The target was the glycine cleavage system H protein.

Target sequence: MALIKYTEDHEYISVEDGVGTIGITDYAQGKLGDVTFVELPKIGEKVKQGQPIAVVESVKAASDIYSPVSGEVVEINEILNDKPELINQEPEAGAWIYKLTLSDVAELDKLMDQDAYLAYASAEG

Starting nanobody, numbered sequentially along the chain: QVQLVESGGALVQPGGSLRLSCAASGFSISFHSPRWYRQAPGKEREWVAGMTAIYGSTSYEDSVKGRFTISRDDARNTVYLQMNSLKPEDTAVYYCNVKRVEEYWGQGTQVTVSS

All structures and outcomes described here were computed, and none was measured in an experiment.

The first mutant had glutamine in place of the nanobody's Ile54, a CDR2 residue that lay against the target's Lys31, Leu32 and Ala61. It ranked far lower than the starting design, and no reliable pose emerged. A polar amide probably suited this largely nonpolar patch poorly.

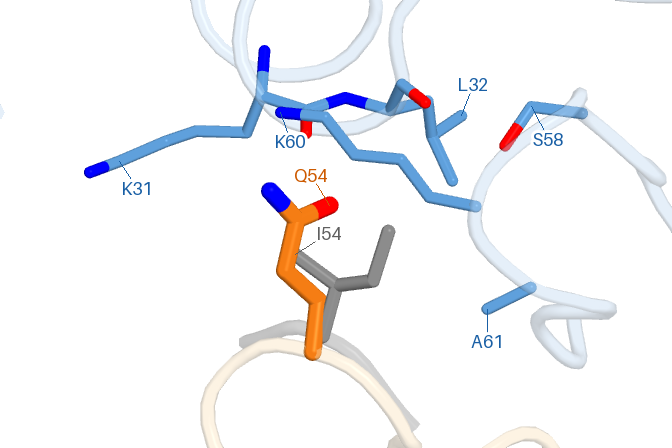
Glutamine in place of Ile54, overlaid on the earlier pose near Lys31, Leu32 and Ala61, with the old side chain gray, the new one orange and target residues blue. These views use one predicted model apiece and draw its polar contacts as dashes; the text goes by what most predictions agree on, which may be fewer bonds.

Also in CDR2, glutamine was tried in place of Thr52, which rested on the target's Tyr66. The ranking was essentially unchanged, so the starting design remained the current lead. Gln52 hydrogen-bonded to Glu11 and the backbones of Asp9, Asp64 and Tyr66, but the nanobody's Gly50 lost its bond to Tyr66. That loss, with the cost of desolvating an amide, may have offset the gains.

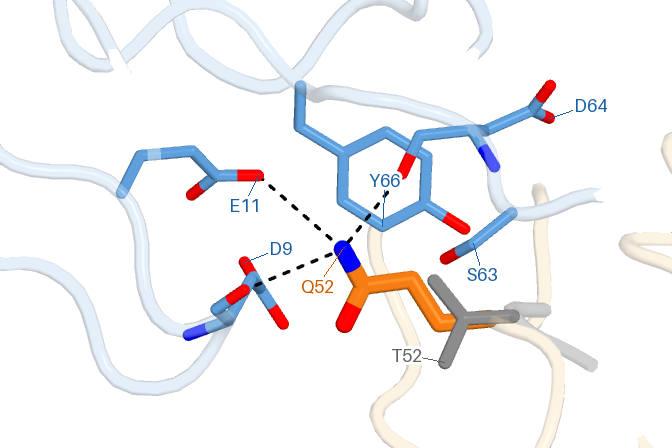
Glutamine in place of Thr52, with the target's Asp9, Glu11, Asp64 and Tyr66.

The next mutant combined valine in place of Tyr55 with tyrosine in place of Ser59, both in CDR2. Tyr55 had contacted the target's His10, Ala28 and Lys31, bonding to the Ala28 backbone, while Ser59 touched Tyr66 and bonded to the backbone of the target's Gly50. The pair ranked worse. Tyr59 found a hydrogen bond to Asp9, but Val55 only grazed the surface. Losing the ring at 55 was a plausible cause, though neither replacement was tested alone.

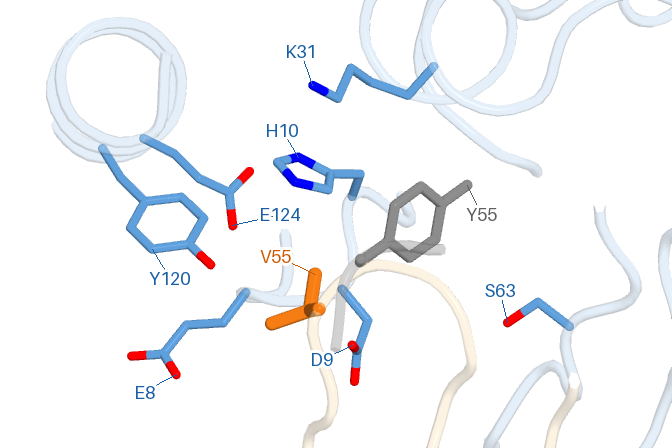
Valine in place of Tyr55, with the target's Asp9, His10 and Lys31.

Tryptophan in place of Thr52 was then paired with leucine in place of Tyr55, altering the residues that met the target's Tyr66 and its His10, Ala28 and Lys31, respectively. By the model, this mutant was far less likely to bind. It had no dependable pose, and either crowding at 52 or lost aromatic packing at 55 could have been responsible.

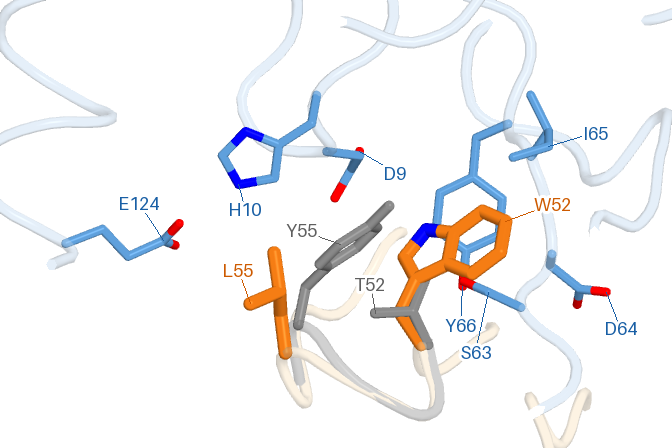
Tryptophan in place of Thr52 and leucine in place of Tyr55, overlaid on the earlier pose near the target's Asp9, His10 and Tyr66.

In CDR1, glycine went in place of Ser33, which sat against the target's Ser63 and Asp64 and hydrogen-bonded to the backbones of Ala62 and Asp64. The modelled interaction got much weaker, with no convincing pose. Glycine removed the hydroxyl and may have loosened the loop along this target strand.

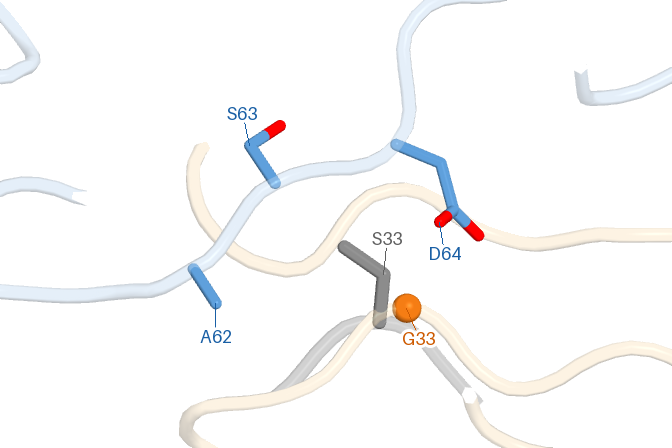
Glycine in place of Ser33, with the target's Ala62, Ser63 and Asp64.

Asparagine in place of Ser33 put a larger polar group against the same strand. This mutant ranked far worse. Asn33 kept serine's contacts and added a bond to Asp64, although the nanobody's Gly50 lost its bond to Tyr66. The contacts hardly explained so large a drop, but both results at 33 suggested a close fit for serine.

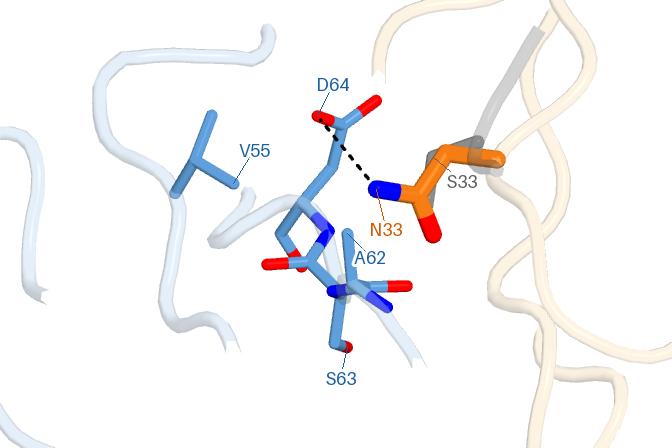
Asparagine in place of Ser33, with the target's Val55, Ala62, Ser63 and Asp64.

Another CDR2 mutant carried leucine in place of Thr52, next to the target's Tyr66, and threonine in place of Ser57, which touched and hydrogen-bonded to Asp9. It ranked higher and became the current lead. Leu52 packed against Asp9, Asp64 and Tyr66, while Thr57 kept the Asp9 bond. The nanobody's Ala53 and Lys99 gained contact with Ser63 and Val55, respectively, and Ile54 drew away from Lys31 and Leu32. Fuller packing may have helped, but the two replacements could not be credited separately.

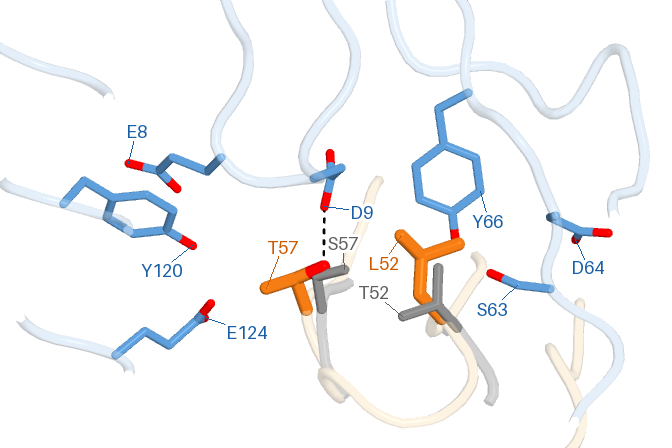
Leucine in place of Thr52 and threonine in place of Ser57, with the target's Asp9, Asp64 and Tyr66.

On this background came leucine in place of Phe31 and lysine in place of Tyr55. Phe31, in CDR1, had lain on the target's Ala61 and paired backbones with Ala62, and Tyr55 still met His10, Ala28 and Lys31. The combination was predicted to destabilize the complex greatly, and no pose was trustworthy. Both rings were gone, and the new lysine may also have been repelled by Lys31.

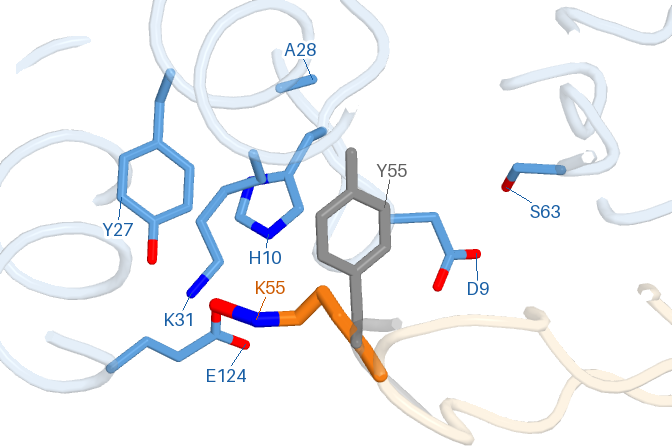
Lysine in place of Tyr55, with the target's His10, Ala28 and Lys31.

In CDR3, lysine was put in place of Val101, which only brushed the target's Phe37 and Glu57. The mutant ranked far below the current lead. Lys101 packed against Phe37, and the contacts offered no explanation for the fall.

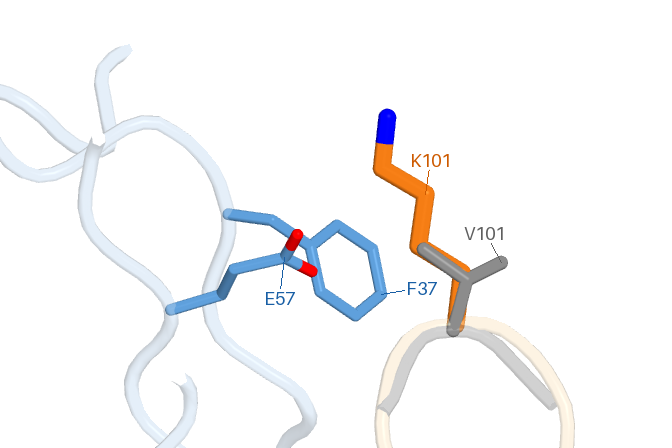
Lysine in place of Val101, with the target's Phe37 and Glu57.

Serine in place of Tyr55 changed only the residue that met the target's His10, Ala28 and Lys31. The modelled interaction became much weaker. The nanobody shifted, bringing Ser55 against the target's Lys110 and breaking contacts with Ala61, Pro52 and Tyr66. The large ring had apparently helped hold the whole pose.

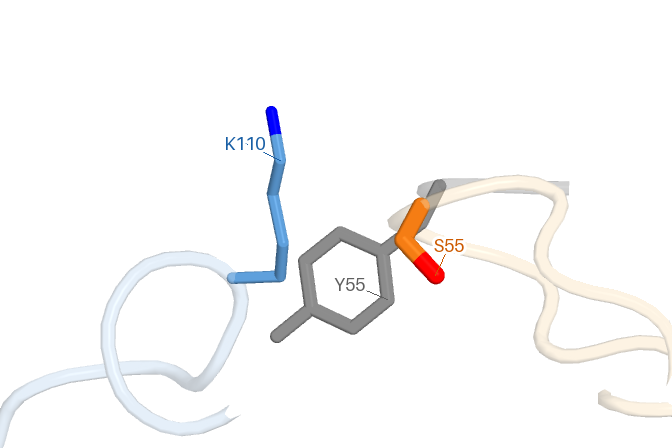
Serine in place of Tyr55, with the old binder overlaid on the mutant's pose near the target's Lys110.

Next came aspartate in place of Phe31, the nanobody's partner for Ala61 and Ala62. It ranked much worse. The pose changed, leaving Asp31 in only glancing contact with the target's Tyr120. A carboxylate was presumably a poor substitute for a nonpolar ring on an already acidic target.

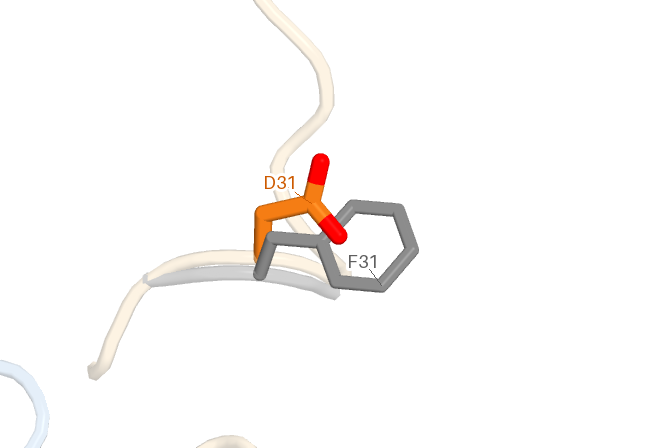
Aspartate in place of Phe31, with the old binder overlaid on the mutant's pose.

Lysine was then tried in place of Arg35, a CDR1 residue that leaned on the target's Pro52 and formed a salt bridge with Asp64. The model judged binding far less likely and found no reliable pose. Since the charge was preserved, arginine's reach and flat guanidinium group probably mattered too.

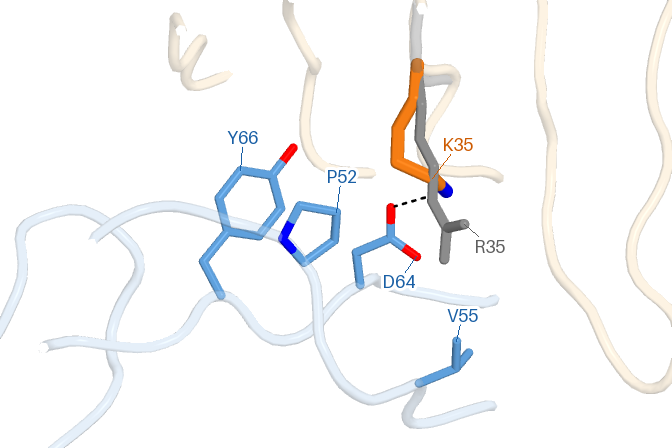
Lysine in place of Arg35, with the target's Pro52, Asp64 and Tyr66.

Histidine in place of Thr57 altered the nanobody residue that hydrogen-bonded to the target's Asp9. This mutant ranked better and took over as the current lead. His57 packed against Asp9 and bonded to it, to Glu124 and to the Glu8 backbone. Elsewhere, Ile54 regained Leu32 and Tyr55 let go of Ala28. The imidazole seemingly reached more of this acidic patch than a short hydroxyl side chain could.

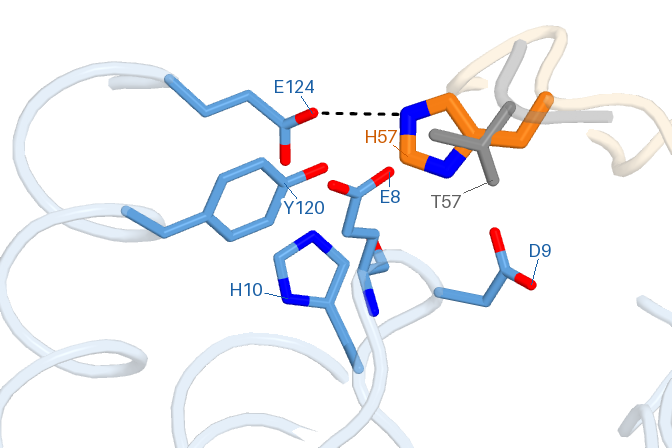
Histidine in place of Thr57, with the target's Glu8, Asp9 and Glu124.

The following mutant had histidine in place of Arg35, the partner of the target's Pro52 and Asp64, and aspartate in place of Tyr55, which now lay on His10 and Lys31. Its ranking was far lower. In a displaced pose, His35 scarcely reached the target's Leu118, and Asp55 met Ile4 and Gln114. Losing either the salt bridge or the ring might have been enough.

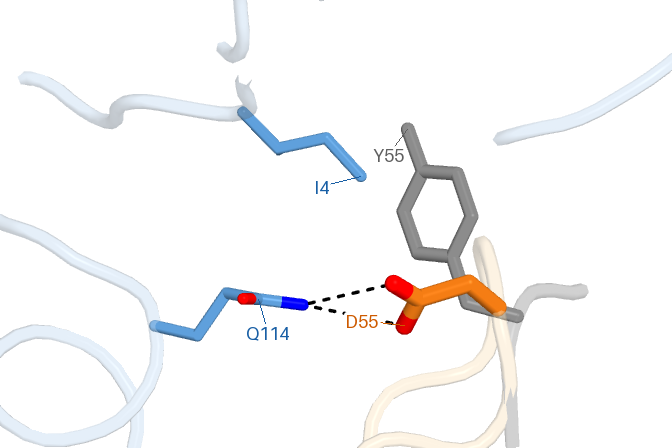
Aspartate in place of Tyr55, with the old binder overlaid on the mutant's pose near the target's Ile4 and Gln114.

Lysine in place of Val101 was tested again, now alongside His57. Here the valine already packed against the target's Phe37 and made a backbone hydrogen bond to Glu57. The modelled interaction got stronger, and this mutant became the current lead. Lys101 kept the same contacts, so they did not explain the gain. Its charge may have complemented the acidic surface, but given the earlier fall, any benefit seemed to depend on the background or on variability in the prediction.

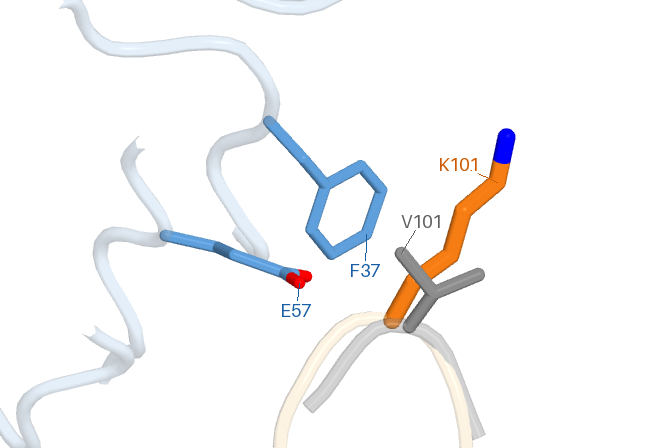
Lysine in place of Val101 in the His57 background, with the target's Phe37 and Glu57.

Lysine also went in place of the nanobody's Gly50, whose backbone hydrogen-bonded to the target's Tyr66. The mutant ranked far worse and lacked a credible pose. There was probably no room for a long side chain so close to Tyr66.

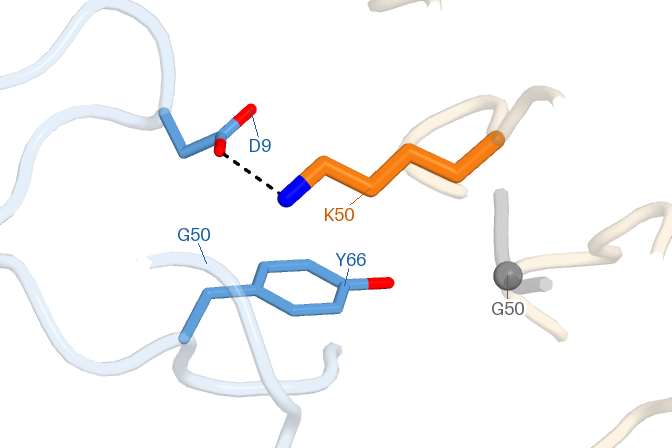
Lysine in place of the nanobody's Gly50, with the target's Asp9, Gly50 and Tyr66.

Leucine in place of Arg35 set a nonpolar group where arginine had met the target's Pro52 and Asp64. The replacement was predicted to destabilize the complex severely, and no pose could be trusted. Leucine could not form the salt bridge, and the poor showing of every mutant at 35 pointed to a need for arginine itself.

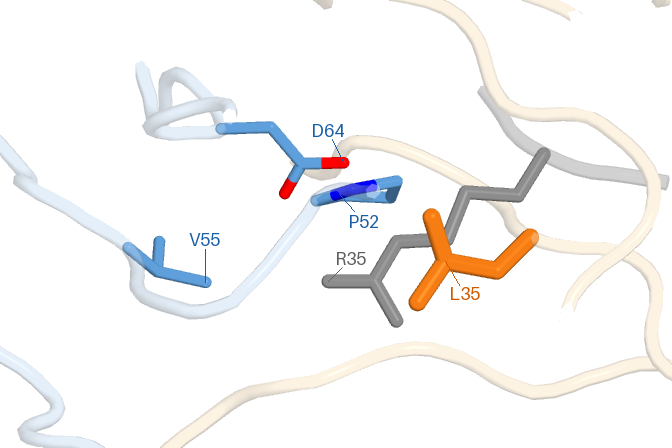
Leucine in place of Arg35, with the target's Pro52, Val55 and Asp64.

The best design overall carried Leu52, His57 and Lys101. It ranked far higher than the starting nanobody, and its interface was predicted with confidence.

Final sequence: QVQLVESGGALVQPGGSLRLSCAASGFSISFHSPRWYRQAPGKEREWVAGMLAIYGHTSYEDSVKGRFTISRDDARNTVYLQMNSLKPEDTAVYYCNVKRKEEYWGQGTQVTVSS

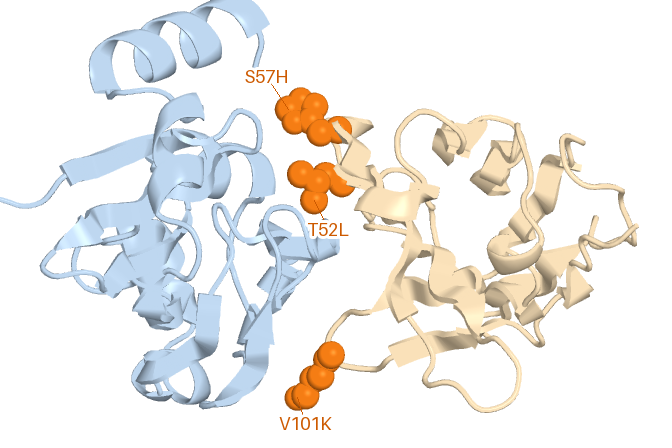
The final complex, with the target pale blue, the nanobody pale orange and the side chains that differ from the start shown as orange spheres.

The predictions favored a binder that held closely to the target's surface from Ala61 to Tyr66. That called for phenylalanine at 31 over Ala61, a small serine at 33 along the strand, arginine at 35 against Asp64, and glycine at 50 beside Tyr66. Nearby, they favored nonpolar Ile54 against Leu32 and Ala61, and the ring of Tyr55 against His10 and Lys31.

Room for improvement lay around the target's Asp9, where histidine at 57 supplied hydrogen bonds and leucine at 52 added packing, although the leucine was never tested alone. In CDR3, Lys99 paired with the target's Glu39 and Arg100 lay against Glu57, but neither was varied, and lysine at 101 was favored only alongside His57. The changes to avoid, by the model, were losing the rings at 31 or 55, resizing Ser33, replacing Arg35 even with lysine, adding bulk at 50 and making 54 polar.